Q: What are the two sequences?

A: The target is a putative transcription coactivator from Bilateria, possibly just one domain: MSFNVGDRVFAKVRGYPPWPARVEDCIGDKSKPKAQKYSVLFYGTYETATLGPKDLFAYKDFKDKYGQQQKRKFFNEGLWEIENNPTVTPPGLGGLAAKLQ

The starting binder is a nanobody, numbered sequentially along its chain: QVQLQESGGGLVQAGGSLRLSCAAAGRTDRIIASGWFRQAPGKEREFVGTMTGTLGRTYYADSVKGRFIISRDNAKNTVYLQMNSLKPEDTAVYYCAAGVRIDSPSGVEAYWGQGTQVTVSS

Predicted complex (target, then binder):
């Protein structure tokens, strides 16, 4: 499975449920899809991670499976964002500084 | 609404260490990230470092990387900045800041502490 910048996904990191996220960058040789890495932005928290394709699940295909409300802090806000404001410009390091002003 | 109060500033010799604290009160459950900034006289406010609220990942300005460590105590709603190997150029007012999700689903607002003075003498 391969993904493009801007794709909406559920992204899996250890200790958390598959989380609503957006692909921000694709790293590596496109001719070797299993070797691709993806920088993702988590909706709700605006944290980032670099993940392989096995940890990413297309939003449209997995919305029914992974898109249920949860008690995890900011998860439900992330679900709202991936559906209703998926192009939000969240803080990164420099963007956090701007938001904190 | 979040209130932030820094403490732990003071005078320290070059090469020394100091730990700043940032106690948060109010809607602390809505904080998505905390950060430290500093401002020396006559200069623009400068990013020092951040810690994300969920994964706890930290990011630092190059000028402090390897010397400063952000940590937190969630039970006390407090974020720390451990400053090691201090240099005279680290002299500044240090500000704690938090990004807080407001009632709007996508809204985030910044809240700032009043600042604490750190002075590093040679």
């Amino acid at each position: 499975m391969s993904f493009n910048v801007g794709d909406r996904v559920f992204a899996k990191v250890r200790g958390y449920p598959p989380w609503p996220a957006r692909v921000e960058d694709c790293i590596g040789d496109k001719s070797k899809p299993k070797a691709q890495k993806y920088s993702v932005l988590f909706y709700g928290t605006y944290e980032t991670a670099t993940l392989g394709p096995k940890d990413l699940f297309a939003y449209k295909d997995f919305k029914d499976k992974y898109g249920q409300q949860q008690k995890r802090k900011f998860f439900n806000e992330g679900l709202w964002e991936i559906e209703n404001n998926p192009t939000v410009t969240p803080p990164g390091l420099g963007g956090l500084a701007a938001k904190l002003q | 609404q979040v209130q932030l109060q820094e403490s732990g500033g003071g005078l320290v010799q070059a090469g020394g260490s100091l730990r700043l604290s940032c106690a948060a009160a109010g809607r602390t459950d809505r904080i998505i990230a905390s950060g430290w900034f500093r401002q020396a006289p006559g200069k623009e406010r400068e990013f020092v470092g951040t810690m994300t609220g969920t994964l706890g990942r930290t990011y630092y300005a190059d000028s402090v990387k390897g010397r400063f460590i952000i940590s937190r105590d969630n039970a006390k709603n407090t974020v720390y900045l451990q400053m090691n190997s201090l240099k005279p150029e680290d002299t500044a007012v240090y500000y704690c800041a938090a990004g807080v999700r407001i009632d709007s689903p996508s809204g985030v607002e910044a809240y700032w502490g009043q600042g604490t003075q750190v002075t590093v003498s040679s």

Q: Where does it sit?

A: CDR2 lies against the target's Y16 and its E47–A49 strand. CDR1 and CDR3 meet target Y46, F74 and the helix bearing E77, W80 and E81. Nothing here is measured in a lab: structures are computed, and each effect is judged from the predicted interface. Every variant mutates the best binder so far, called the parent.

Q: Is the P105→F variant predicted to retain less affinity than the parent?

A: Yes, less. In CDR3, P105 rests against target W80. With phenylalanine, the binder cannot be placed reliably, so contacts offer no explanation.

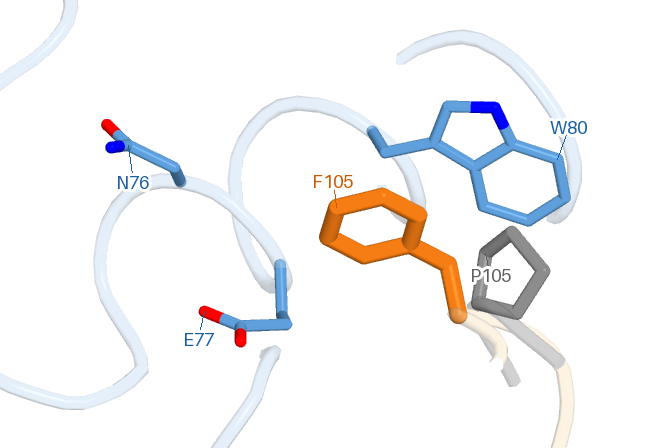
P105→F near target N76, E77 and W80, with the old side chain gray, the new one orange and target residues blue. These views use one predicted model apiece and draw its polar contacts as dashes; the text counts only contacts that most of the models share.

Q: Do R30→V, I32→G and R101→M together improve or worsen predicted binding?

A: They worsen it greatly, leaving the pose uncertain. In CDR1, R30 pairs with target E77, and I32 touches target Y46 and F74. CDR3's R101 forms a salt bridge to target E81 and hydrogen bonds to Y46 and the G44 backbone. The replacements shed charge and bulk, but blame cannot be divided.

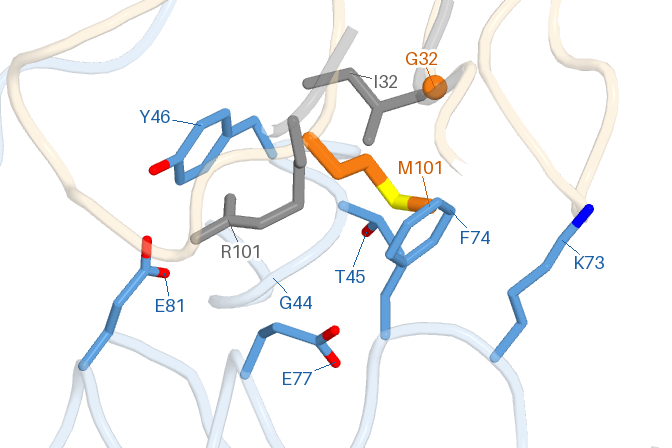
R101→M and I32→G, laid onto the parent's pose, near target Y46, F74, E77 and E81.

Q: What are R57→H, Y59→N, R101→W and P105→D likely to do to binding?

A: Likely diminish it, again without a dependable pose. In CDR2, R57 bonds to target T48's backbone, while Y59 only grazes that residue. Tryptophan cannot reproduce R101's salt bridge, though any of the mutations could matter.

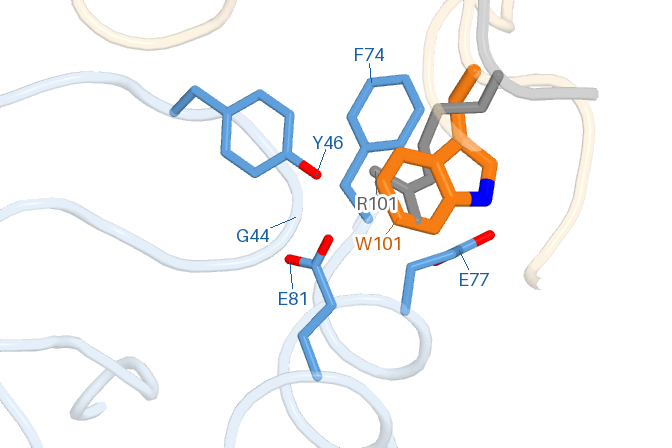
R101→W near target G44, Y46, F74, E77 and E81.

Q: Is the variant with T50→W, L55→D and R101→K expected to have less affinity?

A: Yes, far less, and its placement is unresolved. Lysine keeps R101's charge but lacks its branched hydrogen-bonding tip. In CDR2, aspartate puts negative charge where leucine lies against target Y16 and E47, and tryptophan adds bulk where T50 brushes target L93. The starting design remains the parent.

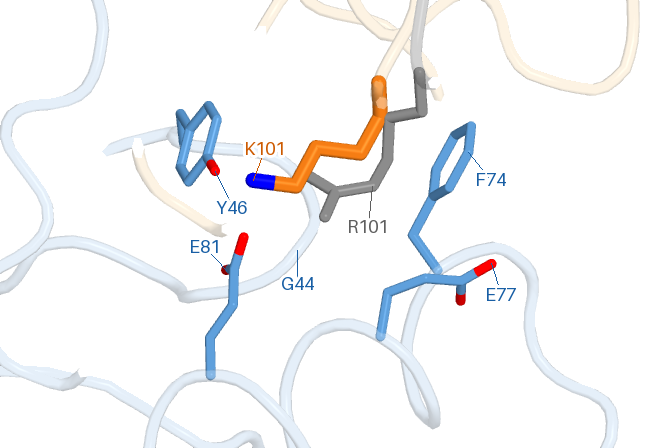
R101→K, laid onto the parent's pose, near target G44, Y46, E77 and E81.

Q: Does R57→F improve or worsen modelled binding?

A: It improves it and becomes the parent. The hydrogen bond to target T48 goes, but the ring keeps contact with A49. Binder I32 and T50 also reach target G94 and L93. This strand face seems to suit a nonpolar ring.

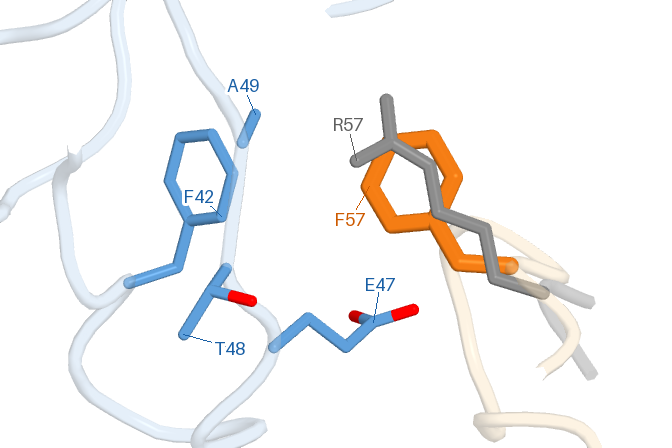
R57→F beside target F42, E47, T48 and A49.

Q: What's L55→F likely to do?

A: Likely enhance binding, so it is kept. Leucine touches target Y16, F42 and E47. Phenylalanine adds V13 and W19 while preserving the backbone bond to E47, probably filling this aromatic pocket more completely.

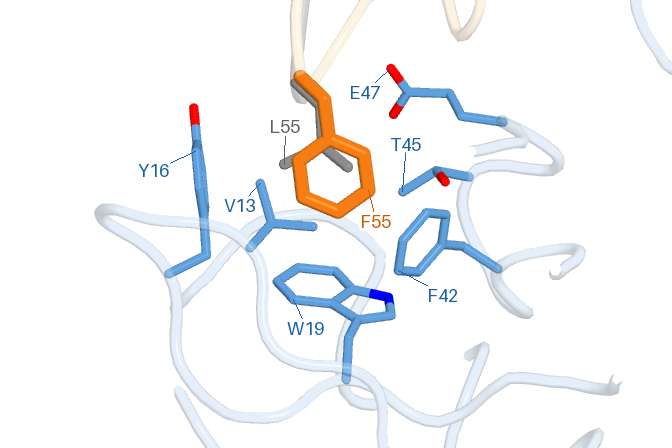
L55→F among target V13, Y16, W19, F42 and E47.

Q: Do G53→Y, F55→Y and F57→Q leave less predicted affinity?

A: Yes, less. Among these CDR2 positions, 53 hardly meets the target either way. Y55 loses target W19, and Q57 trades packing along target E47–A49 for a bond to T48's backbone. Lost nonpolar contact may outweigh the added hydrogen bonding.

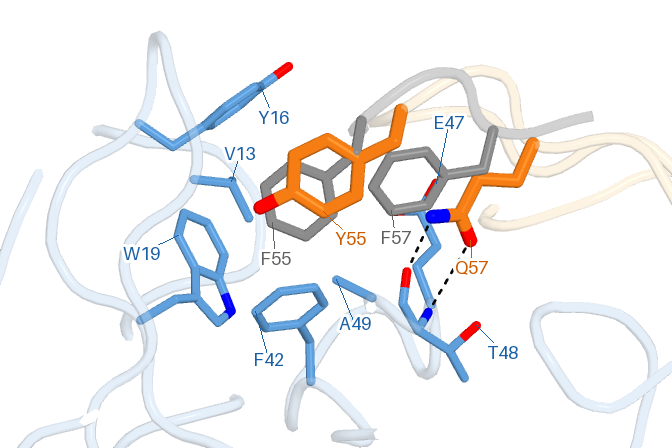
F55→Y and F57→Q near target W19, F42, E47, T48 and A49.

Q: Does I31→Y improve or worsen predicted binding?

A: Neither; it looks neutral, and the parent stays. Either side chain at this CDR1 position merely skims target F74, so the ring apparently has little to grip.

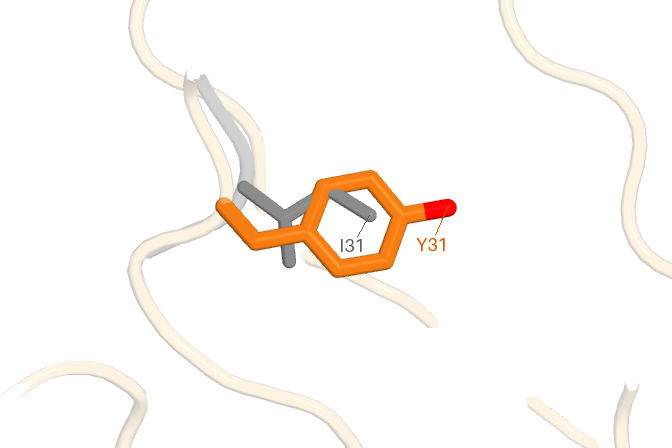
I31→Y, with no target residue close enough to be drawn.

Q: What are F55→W, F57→Q, Y59→I and R101→Y likely to do?

A: Likely diminish binding sharply. W55 gains a hydrogen bond to target Y16 but loses V13. Q57 leaves target A49, and I59 drops a bond to target T48's backbone. Y101 still hydrogen-bonds to target E81, but without the salt bridge or the G44 bond. No single cause is isolated.

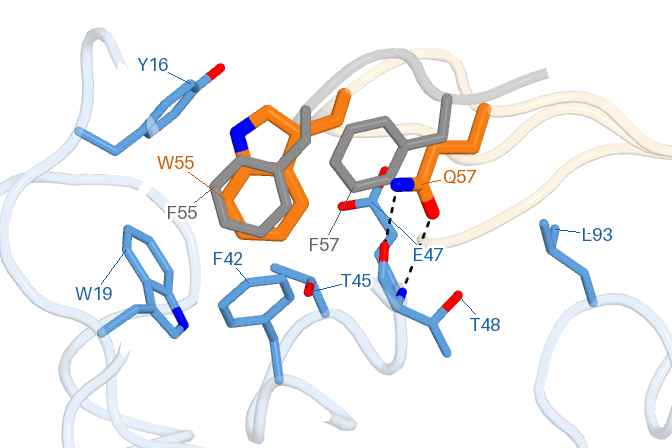
F55→W and F57→Q near target Y16, W19, F42, E47 and T48.

Q: Is the T54→V, S104→E and S106→G variant predicted to retain less affinity?

A: No, it holds more and becomes the parent. In CDR2, valine keeps threonine's backbone bonds to target Y16 and E47 and extends its packing from T45 to Y16 and F74, plausibly suiting those rings. In CDR3, position 104 makes no lasting contact either way, and G106 gives up serine's bonds to target Y46 and E81. The credit belongs to the set.

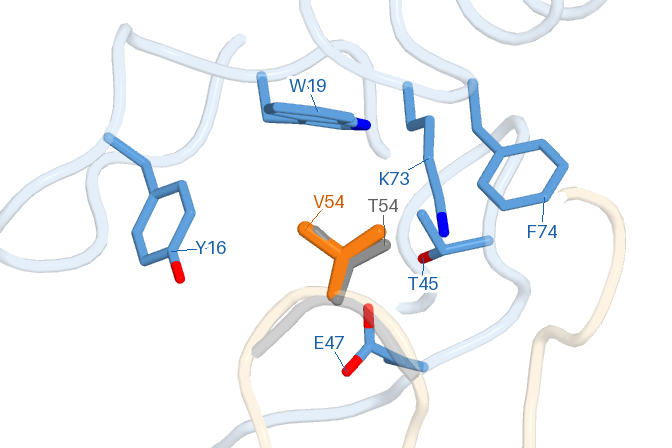
T54→V near target Y16, T45, E47 and F74.

Q: Does T52→K improve or worsen computed binding?

A: It worsens it. This CDR2 threonine hydrogen-bonds to target E47. Lysine still touches E47 but loses the bond and forms no salt bridge. A short, well-placed hydroxyl seems to matter more than opposite charge.

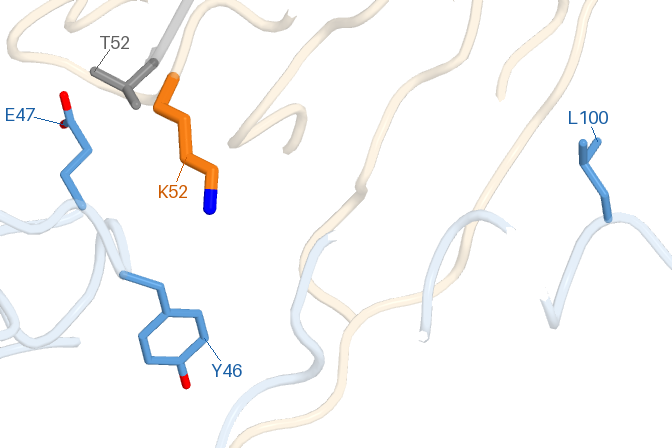
T52→K beside target Y46, E47 and L100.

Q: What's F55→Y alone likely to do?

A: Likely diminish binding severely. Contact with target W19 again disappears, and binder F57 loses target V13. The only addition is a hydroxyl, which presumably fits poorly in this largely nonpolar pocket.

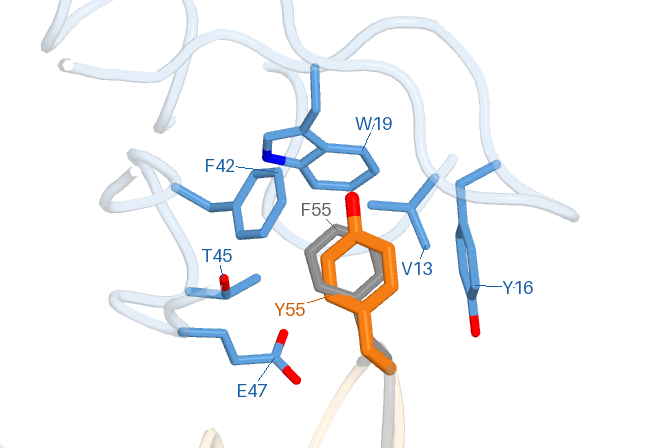
F55→Y among target V13, Y16, W19 and F42.

Q: Is I32→L expected to leave less affinity?

A: No, more, and it carries forward. Both isomers lie against target T45, Y46 and F74. With leucine, binder I31 gains a backbone bond to target K73 and R101 packs against target E77, so its different branching may seat the loops better.

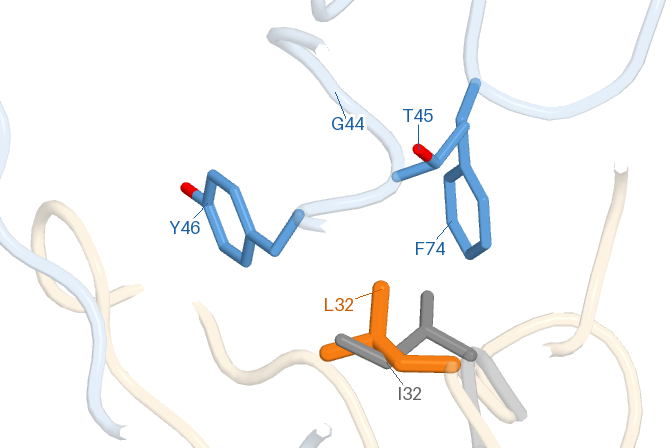
I32→L beside target T45, Y46 and F74.

Q: Do S34→W, V54→P, G56→D and E109→K improve or worsen predicted binding?

A: They worsen it. Proline, lacking an amide hydrogen, loses the backbone bond to target E47, along with packing against Y16 and K73. D56 brings negative charge near target E47, while CDR1's W34 and CDR3's K109 find no consistent partner. Proline is a plausible but unproven culprit.

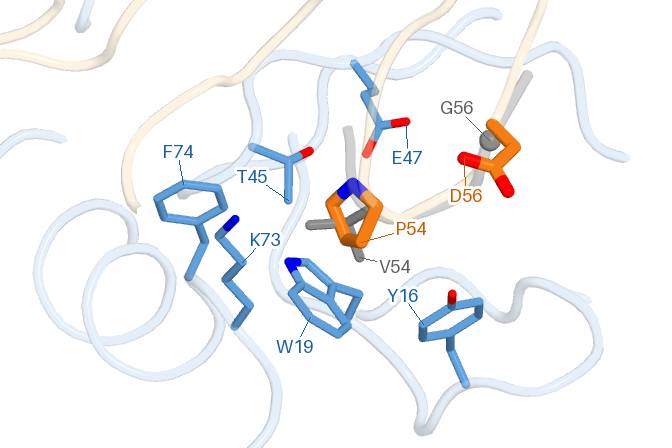
V54→P and G56→D near target Y16, T45, E47 and K73.

Q: What are R30→L, D103→N, P105→F and A110→Y likely to do?

A: Likely enhance binding, and all are kept. In CDR3, tyrosine reaches target L96 and L100, where alanine has no stable contact, and binder E104 now lies against target W80. L30 surrenders the salt bridge to target E77, while N103 and F105 make only glancing contact. Covering the leucines may drive the gain, though that is not isolated. P105→F, unfavorable alone earlier, is tolerated in this setting.

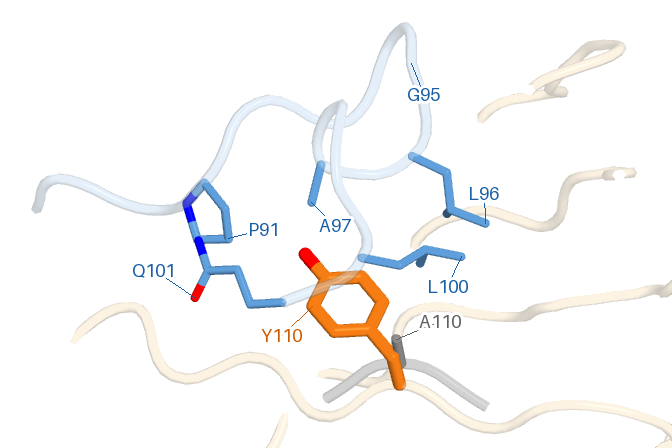
A110→Y near target P91, L96 and L100.

Q: Is the G106→N variant predicted to retain less affinity?

A: Yes, far less. Glycine only brushes the target, whereas asparagine presses against target Y46 and P91 and bonds to T89's backbone. However, binder E104, A33 and Y59 lose target W80, L93 and G94, respectively. The added side chain may shift how the nanobody sits.

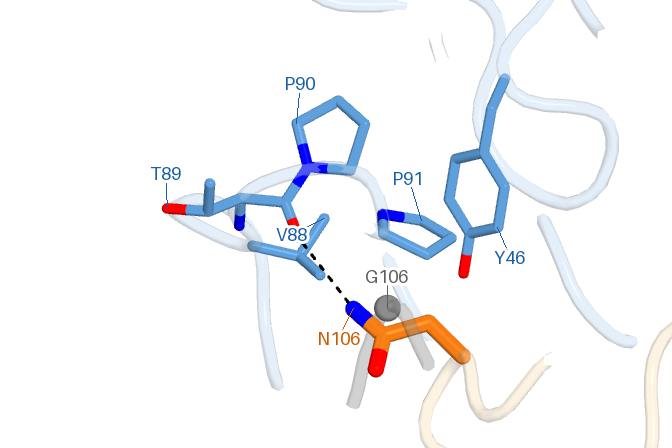
G106→N near target Y46, T89 and P91.

Q: Do E104→G, G106→S and Y110→T improve or worsen modelled binding?

A: They worsen it greatly. G104 loses target W80 and a backbone bond to N85, and S106 makes no lasting contact. T110 exchanges packing against target L96 and L100 for a bond to G94's backbone. Uncovering those hydrophobic surfaces is a reasonable explanation.

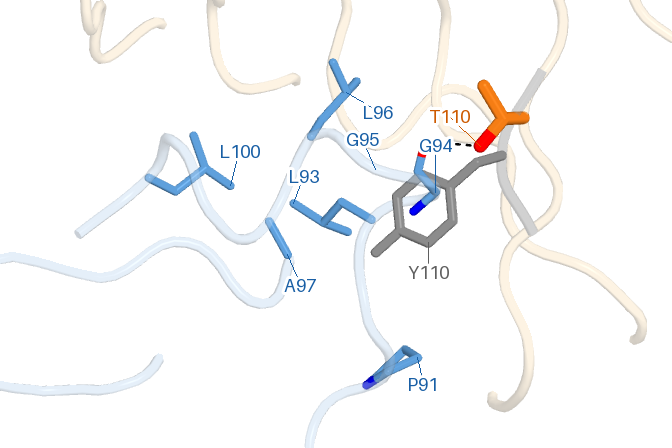
Y110→T near target G94, L96 and L100.

Q: Which design comes out best?

A: The one carrying R30→L, I32→L, T54→V, L55→F, R57→F, D103→N, S104→E, P105→F, S106→G and A110→Y. It is predicted to bind far better than the start, with a confidently modelled interface: QVQLQESGGGLVQAGGSLRLSCAAAGRTDLILASGWFRQAPGKEREFVGTMTGVFGFTYYADSVKGRFIISRDNAKNTVYLQMNSLKPEDTAVYYCAAGVRINEFGGVEYYWGQGTQVTVSS

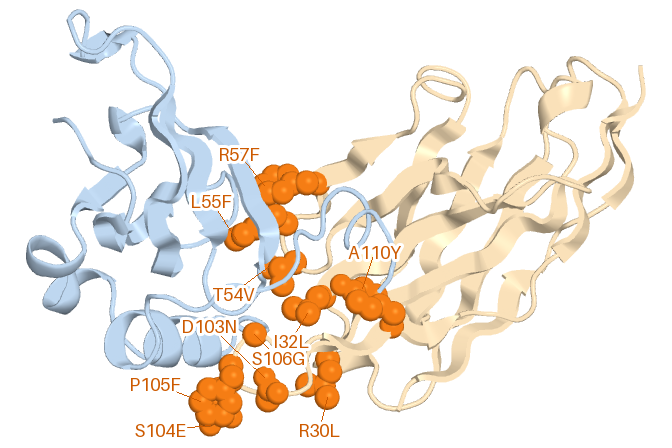
The final complex, with the target pale blue, the binder pale orange and side chains that differ from the start as orange spheres.

Q: What does this target want from a binder?

A: The predictions favor phenylalanine at binder position 55, in the target's V13, Y16, W19 and F42 pocket, and another at 57, over the target's E47–A49 strand. They favor threonine at 52 for bonding to target E47, leucine at 32 against target Y46 and F74, and glycine at 106.

Evidence from combined mutations also supports valine at 54 with its backbone bonds intact, glutamate at 104 against target W80, and tyrosine at 110 over target L96 and L100. Arginine at 101 bridges to target E81, and every variant replacing it fares worse, though always alongside other mutations.

The predictions disfavor a hydroxyl on the ring at 55, lysine at 52, asparagine at 106 and, less certainly, proline at 54. Extra hydrogen bonds generally do not appear to repay lost nonpolar packing on this target.